# Substitutions in a nanobody against a spore cortex-lytic enzyme

The site on this spore cortex-lytic enzyme from Eubacteriales mixes two kinds of chemistry. Its helices present leucine, isoleucine and alanine, while neighbouring loops offer acidic side chains and exposed backbone. A binder has to cover the nonpolar surface without burying polar groups unpaired. All structures and binding outcomes here are computed, not measured.

Target sequence: MGPQTLKALGLTGGAPPSTGDLDIQLLAKVISAESRDEPYVGQVAVGAVIMNRIEHPSFPNTLPGVVYQPGAFTCMDDGQIDQPIADSCYRAAADALAGVDPSGGAVYYYNPETATNKWIRGLPIIKTIGKHVFCSAS

Starting nanobody: QVQLQESGGGLVQAGGSLRLSCAASGNISSIRYMGWYRQAPGKEREFVAGIRGRLTFYADSVKGRFTISRDNAKNTVYLQMNSLKPEDTAVYYCAALLYDGNDLYWGQGTQVTVSS

Residues are numbered sequentially along each chain, not by an antibody scheme. The starting nanobody is the first lead. Its CDR2 hydrogen-bonds to the target loop from Gly20 to Leu22, and its Arg52 forms a salt bridge with target Glu55. Every substitution is in the nanobody.

## Arg32Leu/Phe57Met

Arg32 in CDR1 grazes target Gly99, and Phe57 in CDR2 rests on target Leu22 and Leu97. The mutant is predicted to boost binding and becomes the current lead.

Leu32 remains peripheral, but Met57 also reaches target Ile24 and Ala93. Elsewhere, nanobody Tyr33 and Arg52 settle against target Leu97, and framework Asp60 hydrogen-bonds to target Gln25. A flexible chain may fit this nonpolar patch better than a rigid ring, though either substitution could contribute.

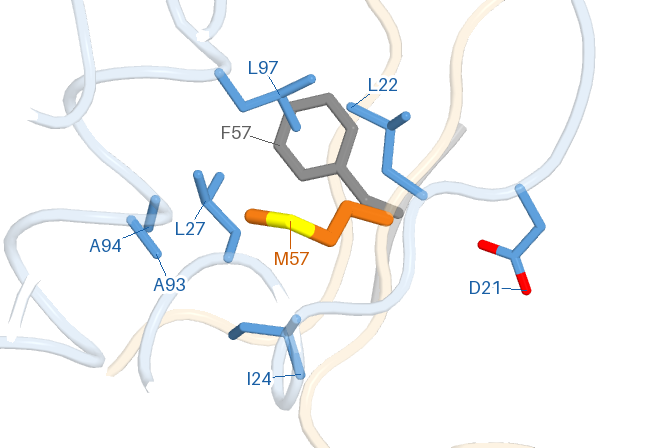
Phe57Met near target Leu22, Ile24, Ala93 and Leu97, with the old side chain gray, the new one orange and target residues blue. Each close-up shows one of several predicted models, with close polar atoms joined by dashes; some don't hold up in repeat predictions, and the text doesn't count them.

## Tyr33Phe/Leu55Thr

Tyr33 in CDR1 lies against target Leu97 and Ala98, while Leu55 in CDR2 covers target Ser18, Thr19 and Leu22. Computed binding goes down sharply.

No reliable pose emerges. Losing tyrosine's hydroxyl or shortening leucine to a polar residue could each be responsible.

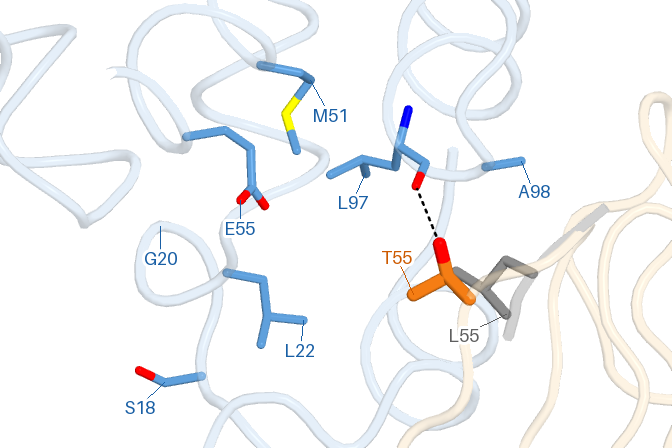
Leu55Thr near target Ser18, Leu22 and Met51.

## Leu32Tyr/Tyr58Leu

Leu32 only brushes target Ala98 and Gly99, and Tyr58 in CDR2 leans on target Asp21. Predicted affinity falls steeply.

The binder cannot be placed with confidence. Leucine may be a poor neighbour for a carboxylate, or the new ring at 32 may be hard to accommodate.

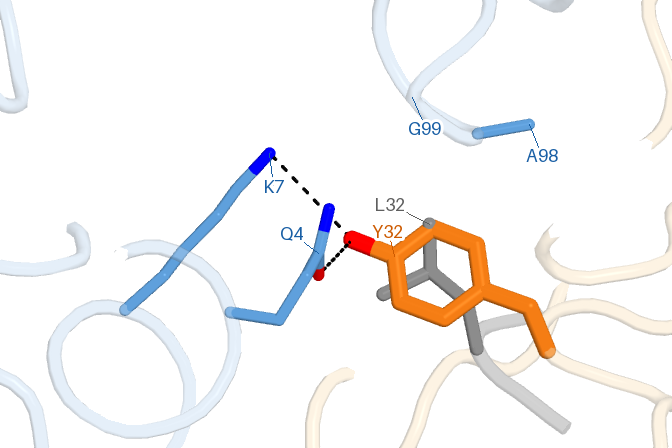
Leu32Tyr near target Ala98 and Gly99.

## Arg52Ser/Leu55Ile/Leu97Gly

Arg52 touches target Leu97 and hydrogen-bonds to its backbone. Leu55 covers the target loop, and the nanobody's own Leu97, in CDR3, contacts target Ala98, Gly99 and Val100. This mutant comes out far behind in the prediction.

Its placement is uncertain, plausibly because two long side chains shrink and a third changes shape.

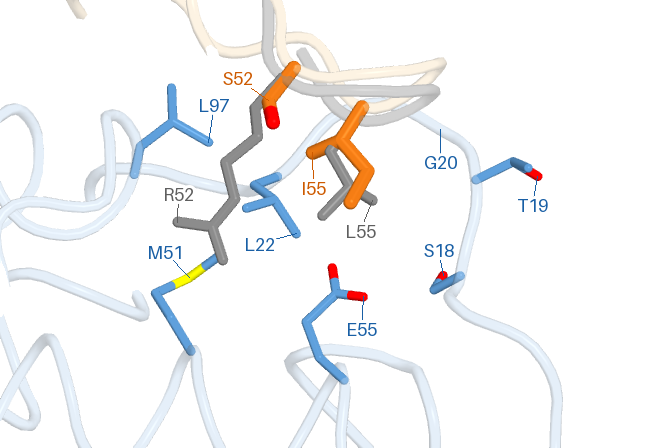
Leu55Ile and Arg52Ser, overlaid on the lead's pose, near target Leu22, Glu55 and Leu97.

## Leu55Ala/Thr56Leu

Beside Leu55 and its loop contacts, Thr56 pairs its backbone with that of target Gly20 and Leu22. The substitutions are predicted to diminish binding greatly.

No dependable complex results. Leucine can make the same backbone bonds as threonine, so lost packing at 55 is a reasonable but unproven suspect.

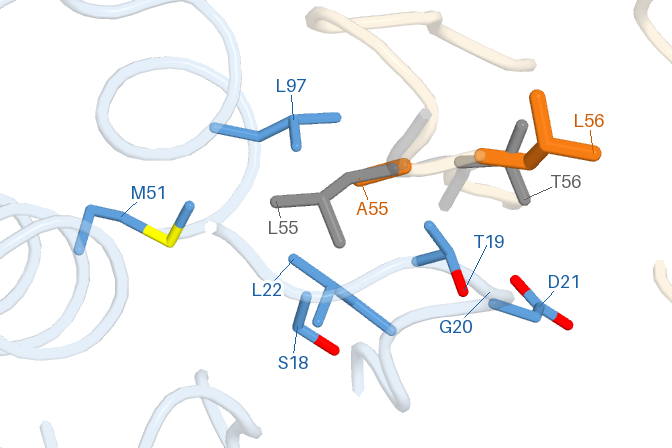
Leu55Ala and Thr56Leu, overlaid on the lead's pose, near target Gly20, Asp21 and Leu22.

## Tyr33Trp/Arg54Asn

Tyr33 sits on target Leu97 and Ala98. Arg54 in CDR2 touches target Thr19 and shares a backbone hydrogen bond with Gly20. Computed binding drops a long way.

The pose is unresolved. Tryptophan may be too bulky, and asparagine gives up arginine's reach and charge.

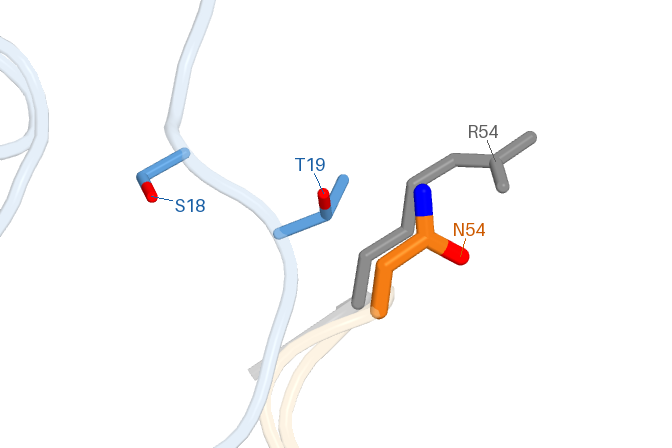
Arg54Asn, overlaid on the lead's pose, near target Ser18 and Thr19.

## Leu32Arg/Arg52Leu

Marginal Leu32 reverts to arginine, while Arg52, which bonds to the backbone of target Leu97, becomes leucine. Predicted affinity falls markedly.

There is no trustworthy pose. Since the starting design docks with Arg32, the likelier cause is Leu52, whose side chain cannot donate a hydrogen bond.

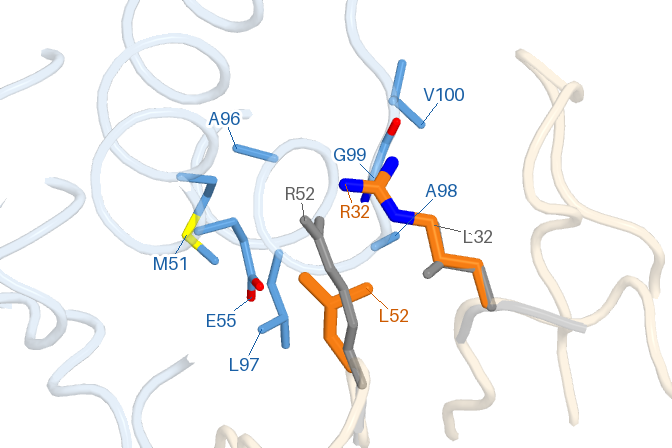
Arg52Leu and Leu32Arg, overlaid on the lead's pose, near target Glu55, Leu97 and Gly99.

## Tyr58His/Leu104Phe

Tyr58 rests against target Asp21, and Leu104 in CDR3 only just reaches target Ala98. The mutant comes out ahead in the prediction and takes over as the current lead.

His58 hydrogen-bonds to Asp21, as does the backbone of nanobody Met57. Phe104 covers target Ala98 and Val100. Both substitutions seem to suit their surroundings, with a donor facing an acid and a larger ring facing nonpolar surface, but their shares cannot be separated.

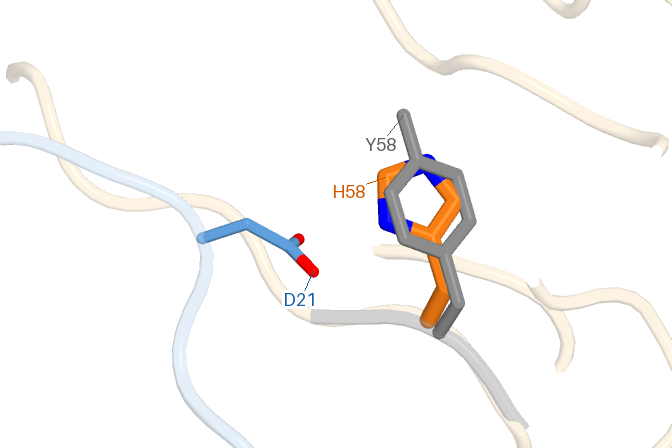
Tyr58His beside target Asp21.

## Leu32Val/Tyr33Phe/Arg52Tyr

Leu32 skims target Ala98 and Gly99, Tyr33 contacts target Leu97 and Ala98, and Arg52 bonds to that leucine's backbone. Computed binding goes down heavily.

The nanobody docks differently. Val32 meets target Pro64, Phe33 meets Pro17 and Leu22, and Tyr52 hydrogen-bonds to Asp23 among nonpolar contacts. These apparently do not make up for the original arrangement.

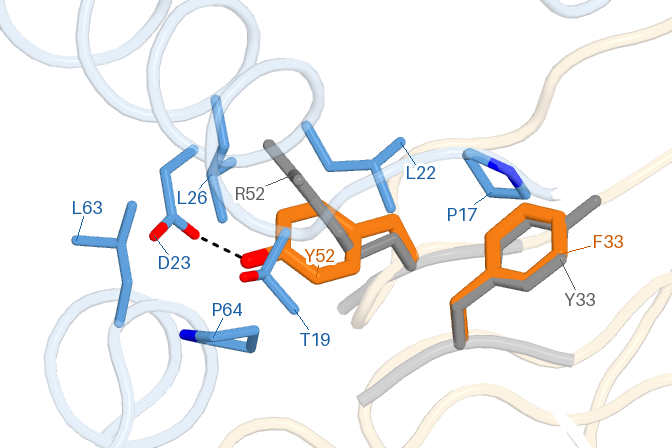
Arg52Tyr and Tyr33Phe, with the earlier binder overlaid on the mutant's pose, near target Pro17, Leu22 and Asp23.

## Met57Phe/His58Tyr

Both positions revert to their starting residues. Met57 spans target Leu22, Ile24, Ala93, Ala94 and Leu97, and His58 bonds to target Asp21. The pair is predicted to diminish binding substantially.

Phe57 reaches only Leu22 and Leu97, and Tyr58 touches Asp21 without a hydrogen bond. Nanobody Tyr33 and Arg52 lose their packing against target Leu97, and a new salt bridge from framework Glu44 to target Arg91 does not compensate. Together, the larger rings may prevent close seating.

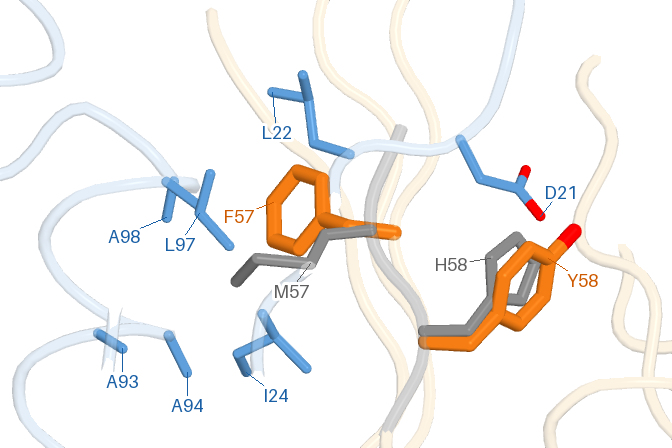
Met57Phe and His58Tyr near target Asp21, Leu22, Ile24 and Leu97.

## Tyr33Ser/Leu55Gly

Tyr33 covers target Leu97 and Ala98, and Leu55 covers target Ser18, Thr19 and Leu22. Predicted affinity falls far below the current lead's.

No convincing pose is found, probably because so much packing surface disappears.

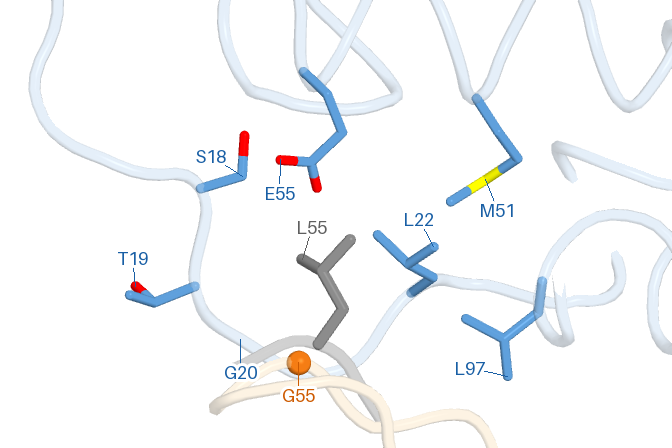
Leu55Gly, overlaid on the lead's pose, near target Ser18, Thr19 and Leu22.

## Gly50Thr/Arg52Leu

Gly50 in CDR2 is just within reach of target Leu97, while Arg52 bonds to that residue and touches Gly99. The mutant trails by a wide margin in the prediction.

Docking is unreliable. Leu52 again lacks a side-chain donor, and threonine may crowd the space glycine leaves.

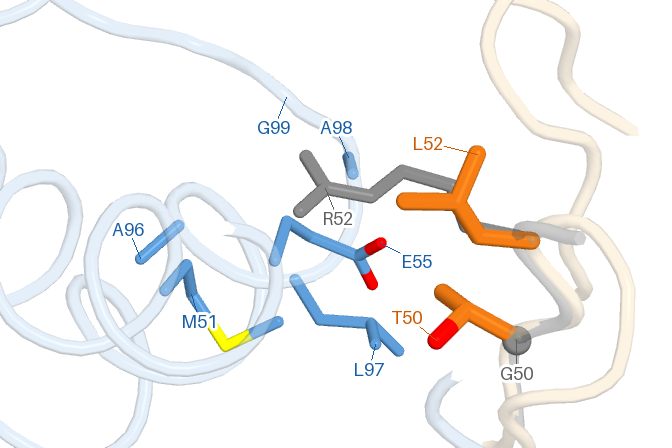
Arg52Leu and Gly50Thr, overlaid on the lead's pose, near target Glu55, Leu97 and Gly99.

## Arg52Met/Leu55Tyr

Arg52 engages target Leu97 and Gly99, and Leu55 lies along target Ser18, Thr19 and Leu22. Computed binding declines severely.

The complex has no well-defined arrangement. Methionine keeps much of arginine's length without its charge or donors, and tyrosine may overfill leucine's place.

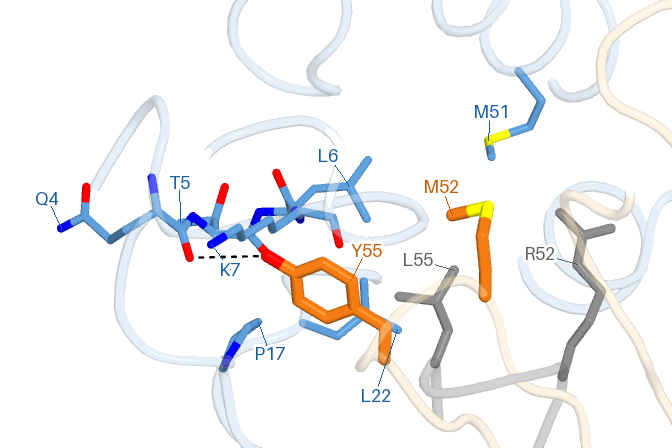
Leu55Tyr and Arg52Met with target Pro17, Leu22 and Met51.

## Thr56Lys/Met57Leu/Leu97Asn

Thr56 pairs with the target backbone and hydrogen-bonds to Asp21. Met57 fills the patch around target Ile24, and nanobody Leu97 contacts target Ala98 through Val100. Predicted affinity rises, making this the current lead.

Lys56 keeps the backbone pairing but not the Asp21 bond. Leu57 retains target Leu22, Ile24 and Leu97, and Asn97 bonds to the backbone of target Ala98. Nanobody Arg52 and Arg54 gain bonds to the backbone of target Ala96 and Asn61, respectively. Leu55 trades target Thr19 for Ile54, and framework Phe47 loses target Ile24. Better pairing of exposed backbone may outweigh the lost contacts, though no single substitution can be credited.

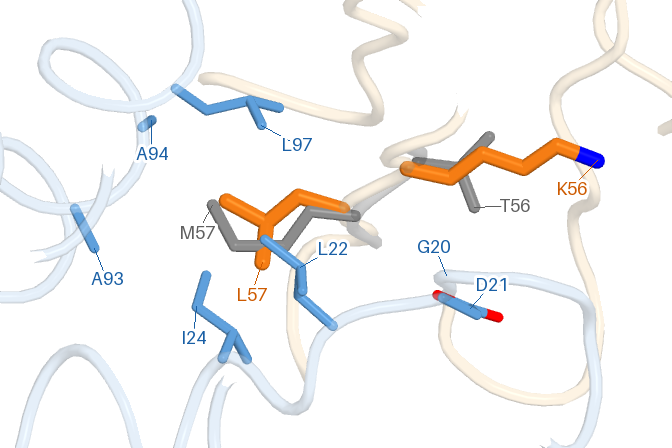
Met57Leu and Thr56Lys near target Asp21, Leu22, Ile24 and Leu97.

## Arg52Gly/Asn97Val

Arg52 forms a salt bridge with target Glu55 and bonds to the backbone of target Ala96 and Leu97. Asn97 bonds to that of target Ala98. The mutant comes out far behind in the prediction.

The pose shifts, leaving Gly52 grazing target Tyr68 and Val97 against target Thr62 and Pro64. Removing both sets of polar anchors probably releases the original orientation.

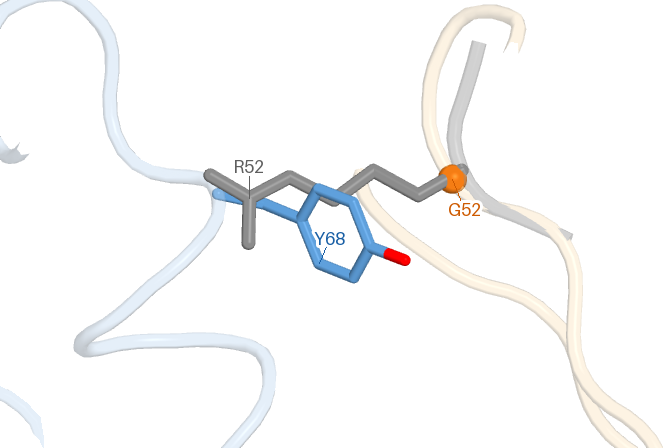
Arg52Gly, with the earlier binder overlaid on the mutant's pose, near target Tyr68.

## The resulting design

The best design carries Arg32Leu/Thr56Lys/Phe57Leu/Tyr58His/Leu97Asn/Leu104Phe. Its predicted binding is far better than the starting nanobody's, and its interface is modelled with confidence.

Final sequence: QVQLQESGGGLVQAGGSLRLSCAASGNISSILYMGWYRQAPGKEREFVAGIRGRLKLHADSVKGRFTISRDNAKNTVYLQMNSLKPEDTAVYYCAANLYDGNDFYWGQGTQVTVSS

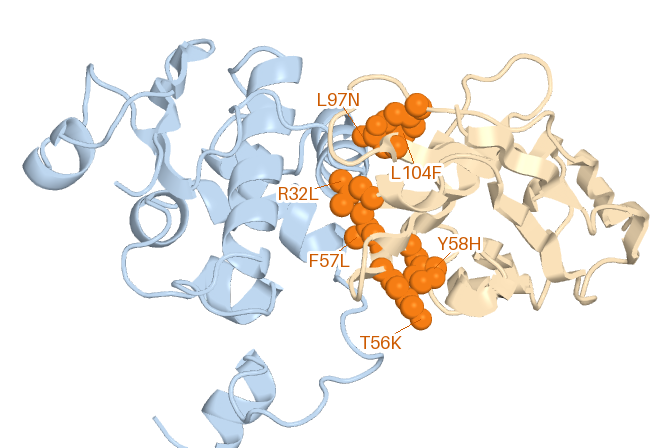
The final complex, with the target pale blue, the binder pale orange and side chains that differ from the start as orange spheres.

## What this target asks of a binder

The predictions favor an interface centred on CDR2. Arg52 supplies charge and hydrogen-bond donors for target Glu55 and nearby backbone, Leu55 covers target Leu22 and Ile54, and position 56 pairs with the target loop through its backbone, as either threonine or lysine. At 57, they favor leucine or methionine against target Leu22, Ile24 and Leu97. Histidine at 58 accompanies the later gains, although it is not among the final design's main contacts.

Around target Ala98, the favored residues are the aromatics Tyr33 and Phe104 for packing and Asn97 for a hydrogen bond to the backbone. Framework Asp60 and Lys63 add polar links to target Gln25 and Asp23.

The predictions argue against restoring Phe57 and Tyr58 together, and against replacing Tyr33, Arg52 or Leu55. Every mutant altering one of those three loses substantial predicted binding, although each also carries another substitution, so their individual importance remains an inference.